# Side-chain recognition in a minibinder for a pyridoxamine 5'-phosphate oxidase domain protein

The target is a pyridoxamine 5'-phosphate oxidase N-terminal domain-containing protein from Chloroflexota, and the starting design is a 72-residue, three-helix minibinder.

Target sequence: MAKMNAREMATFLEGSHIANLVTLYPDGTPHIAPIWYEFRENMFLMFTPSNSRKLQNLAIDNRASISIASYDEPYRYVVAEGYISLDEQSFEAIGLRIATRYRGSQKGEAFVNQLRDEYKMVTLMLSPERLITYKAA

Starting design: MDLDLDVDEEGEKEFRASLRAAERAAENIAENLDDDDDEKERRRFGESQLSAARRAIRHADDGNFLKWFLFG

Modelled complex:
């Protein structure tokens, strides 16, 4: 089984993959939902409305994992397990960067403006405690 | 919820593909890695992630990926 080195991982994570975030319900069962991310300074940055299931889960138990995987061959993945911290003051800057990466600047800005205007948005910062990587030969 | 983020047919395929990719990764993690200092812990982790991905796939046909993306 081949692992990625740090440079390979950083290059892979620069792609605009749709990730999937796992959080824990109060009874310990896992919840998974799609999410956009940015990998920066060894953290996974994300955002979500304050009333999302993932945020309700994280308010009780801040353990989480994020899965970023290629959709087709050659198969590659990065799965990070760690703890998420929350920040209510950084959405404008971080949300714009993330949304621009996935939608381009015009559509990304429009999306961020709508979210800001209609919801209370929270930034999620996952600090990896464990990384599991794979690249196919 | 009527945000101006359309999830057209191509976007829906990408959401499904990402979830299938997460399932494949979790299955790979859960399977035996023959040289395995952390095999038991990796297996348990992979099994938990696989269970979550399979449950989500069973429910993905509800057809509201924007709601799931934002509020899931």
């Amino acid at each position: 089984m081949a692992k990625m080195n740090a440079r390979e991982m950083a290059t892979f994570l620069e792609g605009s993959h749709i990730a999937n975030l796992v959080t824990l319900y109060p009874d310990g069962t896992p919840h998974i939902a799609p999410i956009w991310y940015e990998f920066r300074e060894n953290m996974f940055l994300m955002f979500t409305p304050s009333n999302s299931r993932k945020l309700q889960n994280l308010a009780i138990d801040n353990r989480a994992s994020i899965s970023i995987a290629s959709y087709d061959e050659p198969y590659r993945y990065v799965v990070a397990e760690g703890y998420i911290s929350l920040d209510e003051q950084s959405f404008e800057a971080i949300g714009l960067r993330i949304a621009t990466r996935y939608r381009g600047s015009q559509k990304g800005e429009a999306f961020v403006n709508q979210l800001r205007d209609e919801y209370k948005m929270v930034t999620l910062m996952l600090s990896p405690e464990r990384l599991i990587t794979y690249k196919a030969a | 919820m009527d945000l101006d983020l359309d999830v057209d047919e191509e976007g829906e395929k990408e959401f499904r593909a990402s979830l299938r990719a997460a399932e494949r990764a979790a299955e790979n993690i859960a399977e035996n890695l023959d040289d395995d200092d952390d095999e038991k812990e990796r297996r348990r982790f992979g099994e938990s992630q696989l269970s979550a991905a399979r449950r989500a796939i069973r429910h993905a046909d509800d057809g509201n990926f924007l709601k799931w993306f934002l509020f899931g």

The binder's first helix lies along the target's strands and adjoining loops, meeting I18, N20, Y71 and Y77. The second crosses target V22, P30, I32 and S65 and approaches R130. The third rests against target P34, W36, F111 and L115, and the binder's C-terminal backbone hydrogen-bonds to target R53 and K54.

All structures and binding effects described here are computed predictions, not experimental observations. Each design is compared with the parent sequence, the best one so far.

## N64V/F71L

Computed binding goes down with N64V/F71L. Binder position 64, in a loop, makes no lasting target contact as either residue. In helix 3, F71 packs against target N51 and Y119, whereas leucine keeps only the backbone hydrogen bond to target R53. The smaller side chain probably cannot replace the ring's broad surface, although N64V may also contribute.

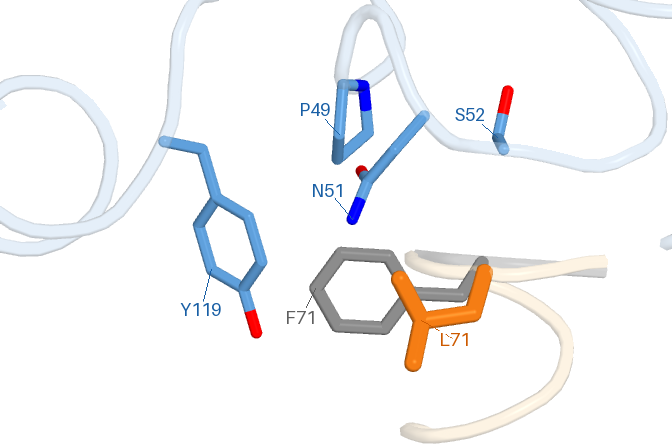
F71L beside target P49, N51, S52 and Y119, with the old side chain gray, the new one orange and target residues blue. Only one of the repeated predictions is pictured each time, with dashes for its possible hydrogen bonds; only those that persist from model to model count as bonds in the text.

## A22P/N28K

The calculation strongly disfavors A22P/N28K. In the parent's first helix, A22 grazes target N20 and S67, while N28 packs against and hydrogen-bonds to target Y77. The variant has no reliable bound pose, so its contacts cannot be read. Proline may disrupt the helix, and lysine may be a poor replacement for the short amide.

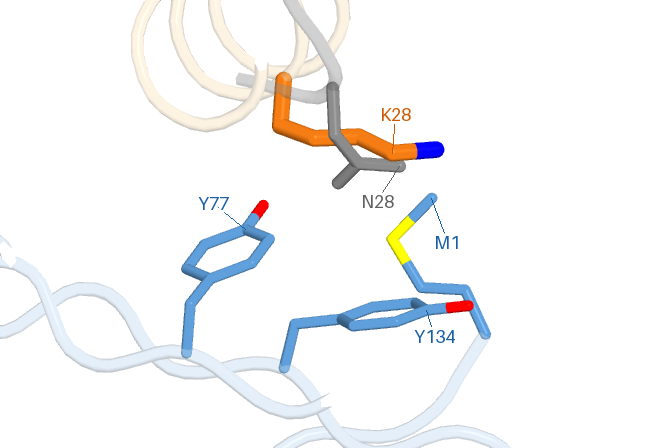
N28K with target M1, Y77 and Y134.

## A25V/G46L

A25V/G46L is predicted to be advantageous and becomes the parent sequence. Binder position 25 packs against target Y77 before and after, with valine offering the ring more nonpolar surface. Position 46 has no persistent target contact in either model, but replacing glycine with leucine may steady helix 2. Elsewhere, binder L19 gains contact with target N20 and P34, while binder A21 loses target A69 and Y71. Neither substitution can be credited alone.

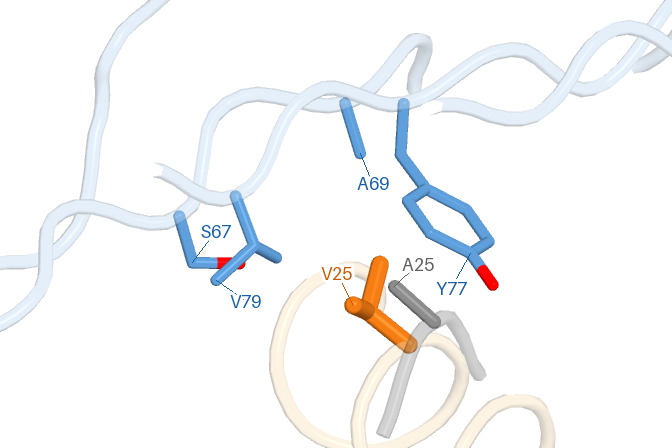
A25V with target S67, A69, Y77 and V79.

## F45Y/F69L

Computed binding goes up with F45Y/F69L, and both substitutions are carried forward. In helix 2, F45 packs against target L24 and P30. Tyrosine keeps L24, trades P30 for R63, and hydrogen-bonds to both the side chain and backbone of target S65. A ring tipped with a hydroxyl seems well matched to this partly polar surface.

In helix 3, L69 gives up target P34 but retains I35, W36 and the backbone bond to K54. Binder E39 and E41 also gain salt bridges to target R130 and R63, respectively. The tyrosine's bonds are a plausible source of the gain, though their effect is not isolated.

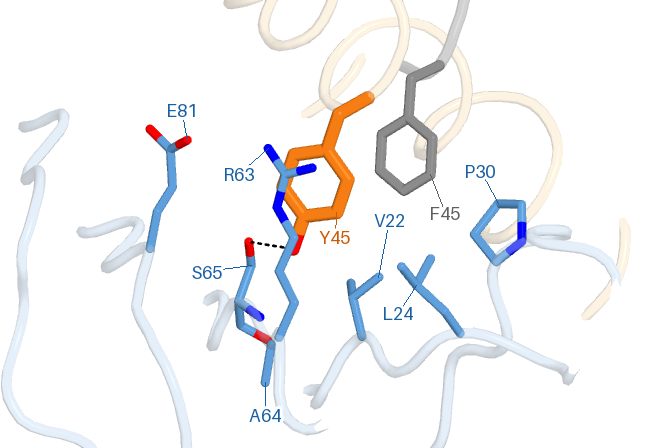
F45Y with target V22, L24, P30, R63, S65 and E81.

## D6E/A52S

D6E/A52S is predicted to be very damaging. Binder position 6, in the N-terminal loop, stays clear of the target. A52 in helix 2 fits against target P30 and I32, whereas serine keeps I32 and hydrogen-bonds to the P30 backbone. Binder Y45 loses its packing on target L24 and R63, and the salt bridge from binder E41 to R63 disappears. The hydroxyl may unsettle a close nonpolar fit.

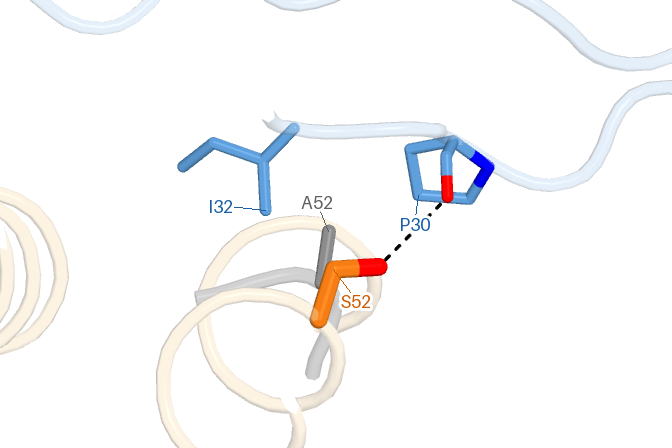
A52S with target P30 and I32.

## V7E/E9R

Computed binding falls sharply with V7E/E9R. Neither binder site, one in the N-terminal loop and one early in helix 1, holds a target contact before or after. Binder L5 loses target F111, and the bonds from binder E14 to target Y71 and binder E41 to target R63 break. The altered charges may act indirectly, but local contacts do not explain the result.

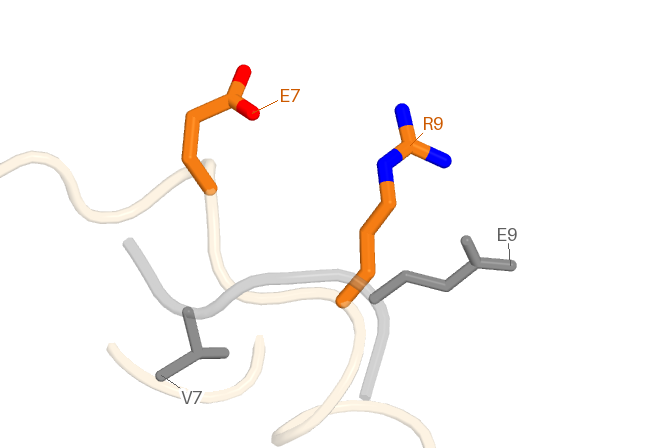
V7E/E9R, with the old binder laid onto the new pose and no target residue near enough to draw.

## L19Q/G72Y

L19Q/G72Y is heavily disfavored by the calculation. In helix 1, L19 only brushes target N20. Glutamine hydrogen-bonds to it, but the neighboring binder S18 loses its own side-chain bond to N20. At the C-terminus, G72 makes backbone bonds to target R53 and K54, whereas tyrosine keeps a bond to K54 and exchanges R53 for target H31. Glycine's small size and flexibility may be what permits the original arrangement.

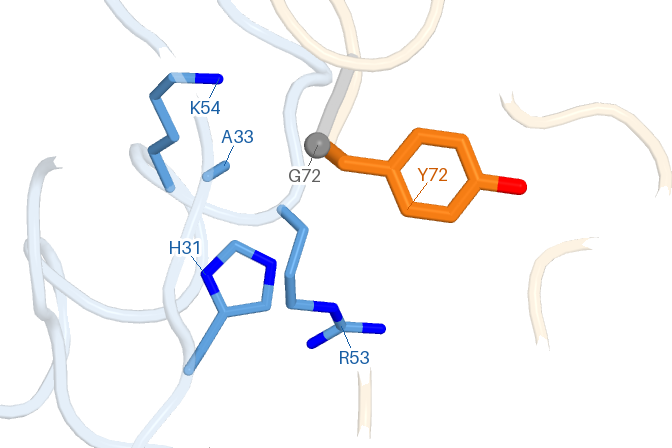
G72Y with target H31, A33, R53 and K54.

## S18I/L66V

A large drop in computed binding follows S18I/L66V. Binder S18, in helix 1, packs against target I18 and Y71 and bonds to target N20 through both side chain and backbone. Isoleucine loses the side-chain bond and the Y71 contact, and binder E14 also lets go of Y71. In helix 3, shortening L66 to valine removes its contact with target F111. Either loss could matter.

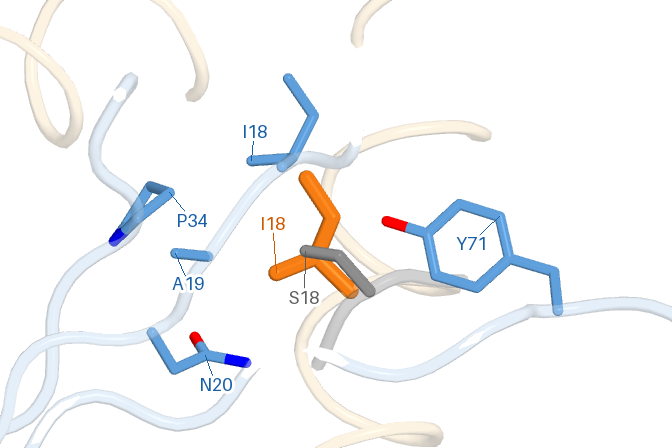
Binder S18I with target I18, N20, P34 and Y71.

## L3F/A52S

The prediction for L3F/A52S is strongly unfavorable. In the binder's N-terminal loop, L3 scarcely reaches target Q114, whereas phenylalanine packs against target F111, Q114, L115 and Y119. Binder S52 again bonds to the backbone of target P30, this time losing I32. Binder E41 and Y45 lose target R63, and Y45 loses its bond to the backbone of target S65. These recurring losses along helix 2 cast suspicion on A52S, though it has had a partner substitution both times.

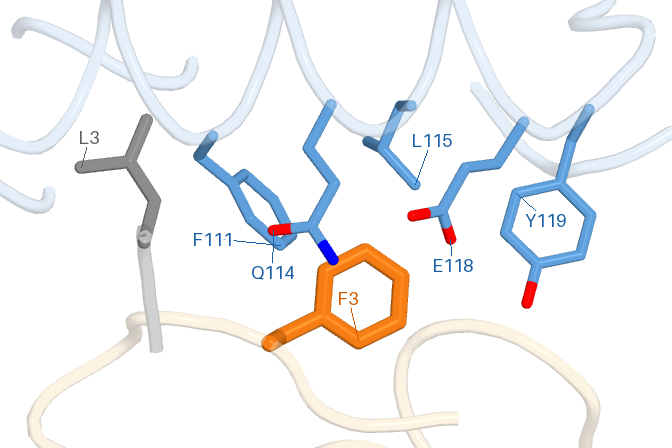
L3F with target F111, Q114, L115, E118 and Y119, the old binder laid onto the new pose.

## S18A/A22N

S18A/A22N lowers computed binding. Alanine at binder position 18 preserves packing on target I18 and Y71 but loses both hydrogen bonds to target N20. One turn along the helix, N22 keeps the alanine's contact with N20 and adds a hydrogen bond to target S67. The salt bridges from binder E39 and E41 are lost. As with S18I, removing the serine hydroxyl accompanies a decline, suggesting that target N20 benefits from this small polar partner.

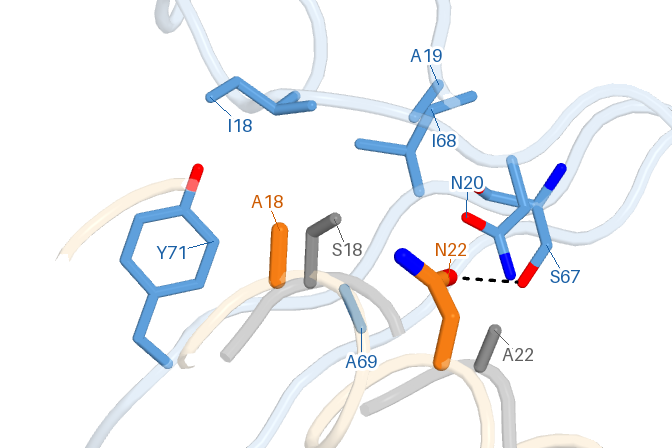
S18A/A22N with target I18, N20, S67, A69 and Y71.

## D6E/R42I

The calculation weighs heavily against D6E/R42I. Binder position 6 again has no lasting target contact. R42 in helix 2 forms a salt bridge with target E81 and packs against target R130 despite their like charges. Isoleucine keeps the packing and removes the repulsion, but sacrifices the bridge. The bridge may be worth more than the repulsion costs, although D6E, now shared by two disfavored designs, could contribute.

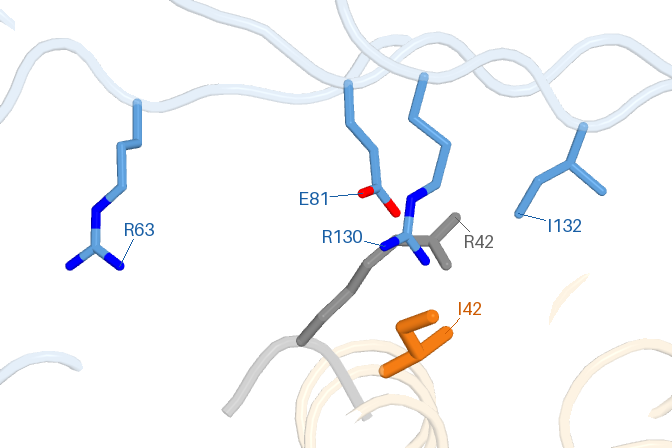
R42I with target R63, E81, R130 and I132.

## L5F/L69Q

L5F/L69Q is predicted to do substantial damage. In the binder's N-terminal loop, phenylalanine keeps the leucine's contact with target F111 and adds L115. Binder Q69 retains target I35, W36 and the backbone bond to K54, adding contact with P34 and a hydrogen bond to W36. These local gains do not explain the outcome. Burying an amide on a nonpolar patch may be costly, and the salt bridges from binder E39 and E41 vanish.

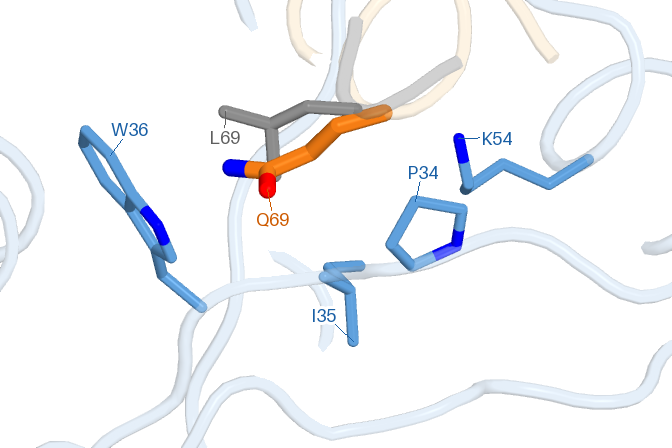
L69Q with target P34, I35, W36 and K54.

## V25F/N28S

Computed binding drops steeply with V25F/N28S, and no dependable pose emerges. In the parent, both helix 1 residues lie against target Y77, with N28 also hydrogen-bonding to it. Phenylalanine may be too bulky for a site that accommodates alanine and valine, while serine may be too short to keep the bond. Both are inferences from the parent structure.

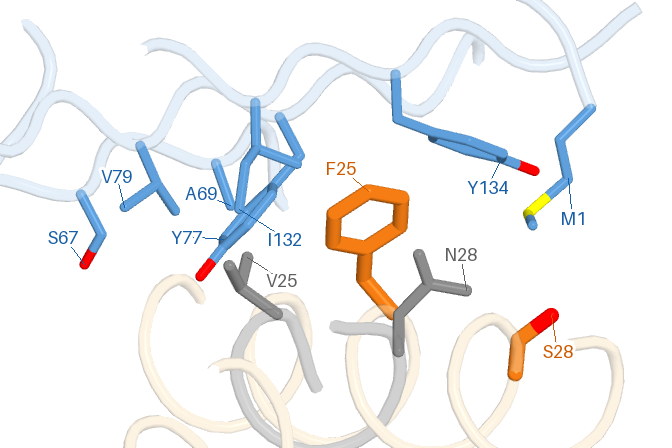
V25F/N28S with target S67, A69, Y77, V79, I132 and Y134.

## I29V/R42I

I29V/R42I is strongly disfavored in the model. Binder I29, in helix 1, packs against target Y77, V79 and I132, whereas valine touches only target M1. Binder I42 lies against target I132, with no bridge to E81. Binder V25 and N28 now reach target Y134, while binder S18 loses contacts with target I18 and N20. The pattern suggests that the binder shifts when these two anchors are weakened together.

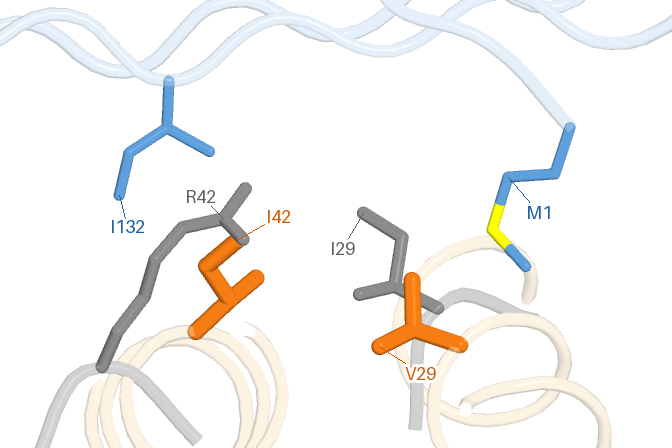
I29V/R42I with target M1 and I132, the old binder laid onto the new pose.

## A21G/A53T

The calculation disfavors A21G/A53T. Binder A21, in helix 1, lightly touches target A69, S70 and Y71. Glycine makes a backbone hydrogen bond to Y71, but binder E14 and S18 lose their contacts with that tyrosine. Binder position 53 merely grazes target I32 as either residue. Both replacements form helices less readily than alanine, which may contribute.

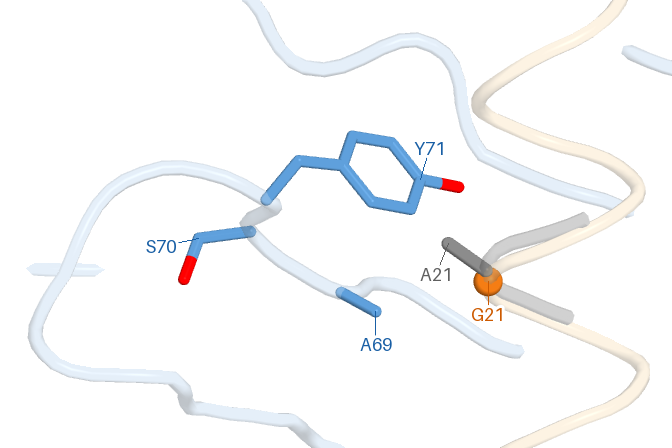
A21G with target A69, S70 and Y71.

## R42V/R55D

R42V/R55D is predicted to be highly damaging. Binder V42 packs against target I132 but cannot bridge to target E81. Farther along helix 2, R55 hydrogen-bonds to the backbone of target P30, whereas aspartate, shorter and unable to donate that bond, makes no lasting contact. Valine thus echoes isoleucine in suggesting that a branched nonpolar residue is a poor replacement for R42, though R55D may share the cost.

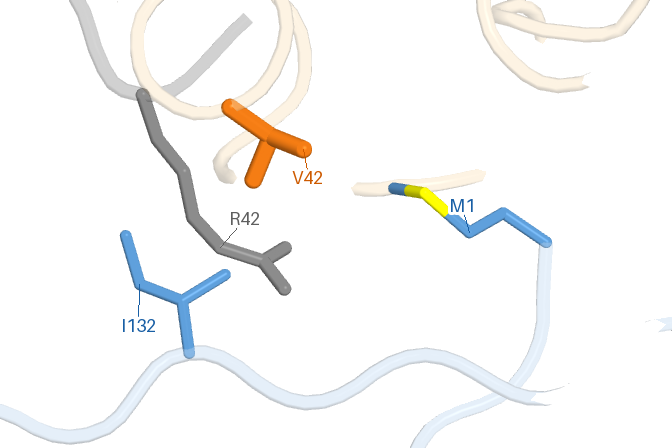
R42V with target M1 and I132, the old binder laid onto the new pose.

## The resulting design

The best design overall carries A25V/F45Y/G46L/F69L. Its predicted binding is far better than that of the starting design, and its interface is modelled with confidence. In this complex, binder L46 packs against target E81 and I132.

Final sequence: MDLDLDVDEEGEKEFRASLRAAERVAENIAENLDDDDDEKERRRYLESQLSAARRAIRHADDGNFLKWLLFG

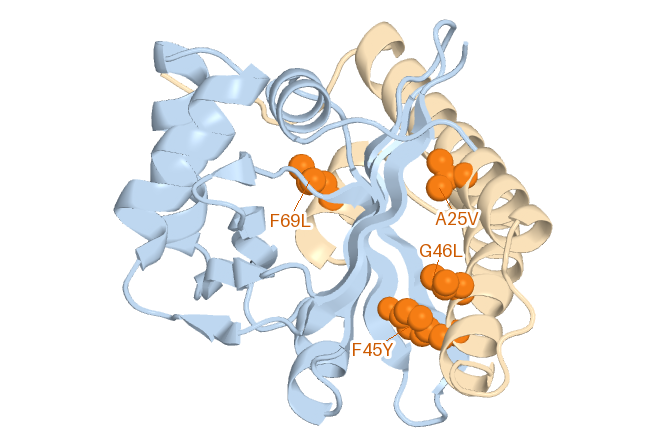
The final complex, with the target pale blue, the binder pale orange and side chains that differ from the start as orange spheres.

## What the target asks of a binder

Because the substitutions come in pairs, individual preferences remain inferences. On binder helix 1, the predictions favor serine at 18 for target N20, and valine at 25, asparagine at 28 and isoleucine at 29 around target Y77. On helix 2, they favor arginine at 42 for target E81, tyrosine at 45 for target S65, and leucine at 46, with alanine at 52 and arginine at 55 beside target P30. At the C-terminal end, they favor leucines at 66 and 69 against target F111 and W36, an aromatic ring at 71 near target Y119, and glycine at 72 beside target R53 and K54.

The predictions argue against proline or glycine within helix 1, a bulky ring at binder position 25, polar groups at 52 and 69, and giving up the salt bridge at 42. An added hydrogen bond or contact repeatedly fails to raise computed binding when established contacts elsewhere are lost.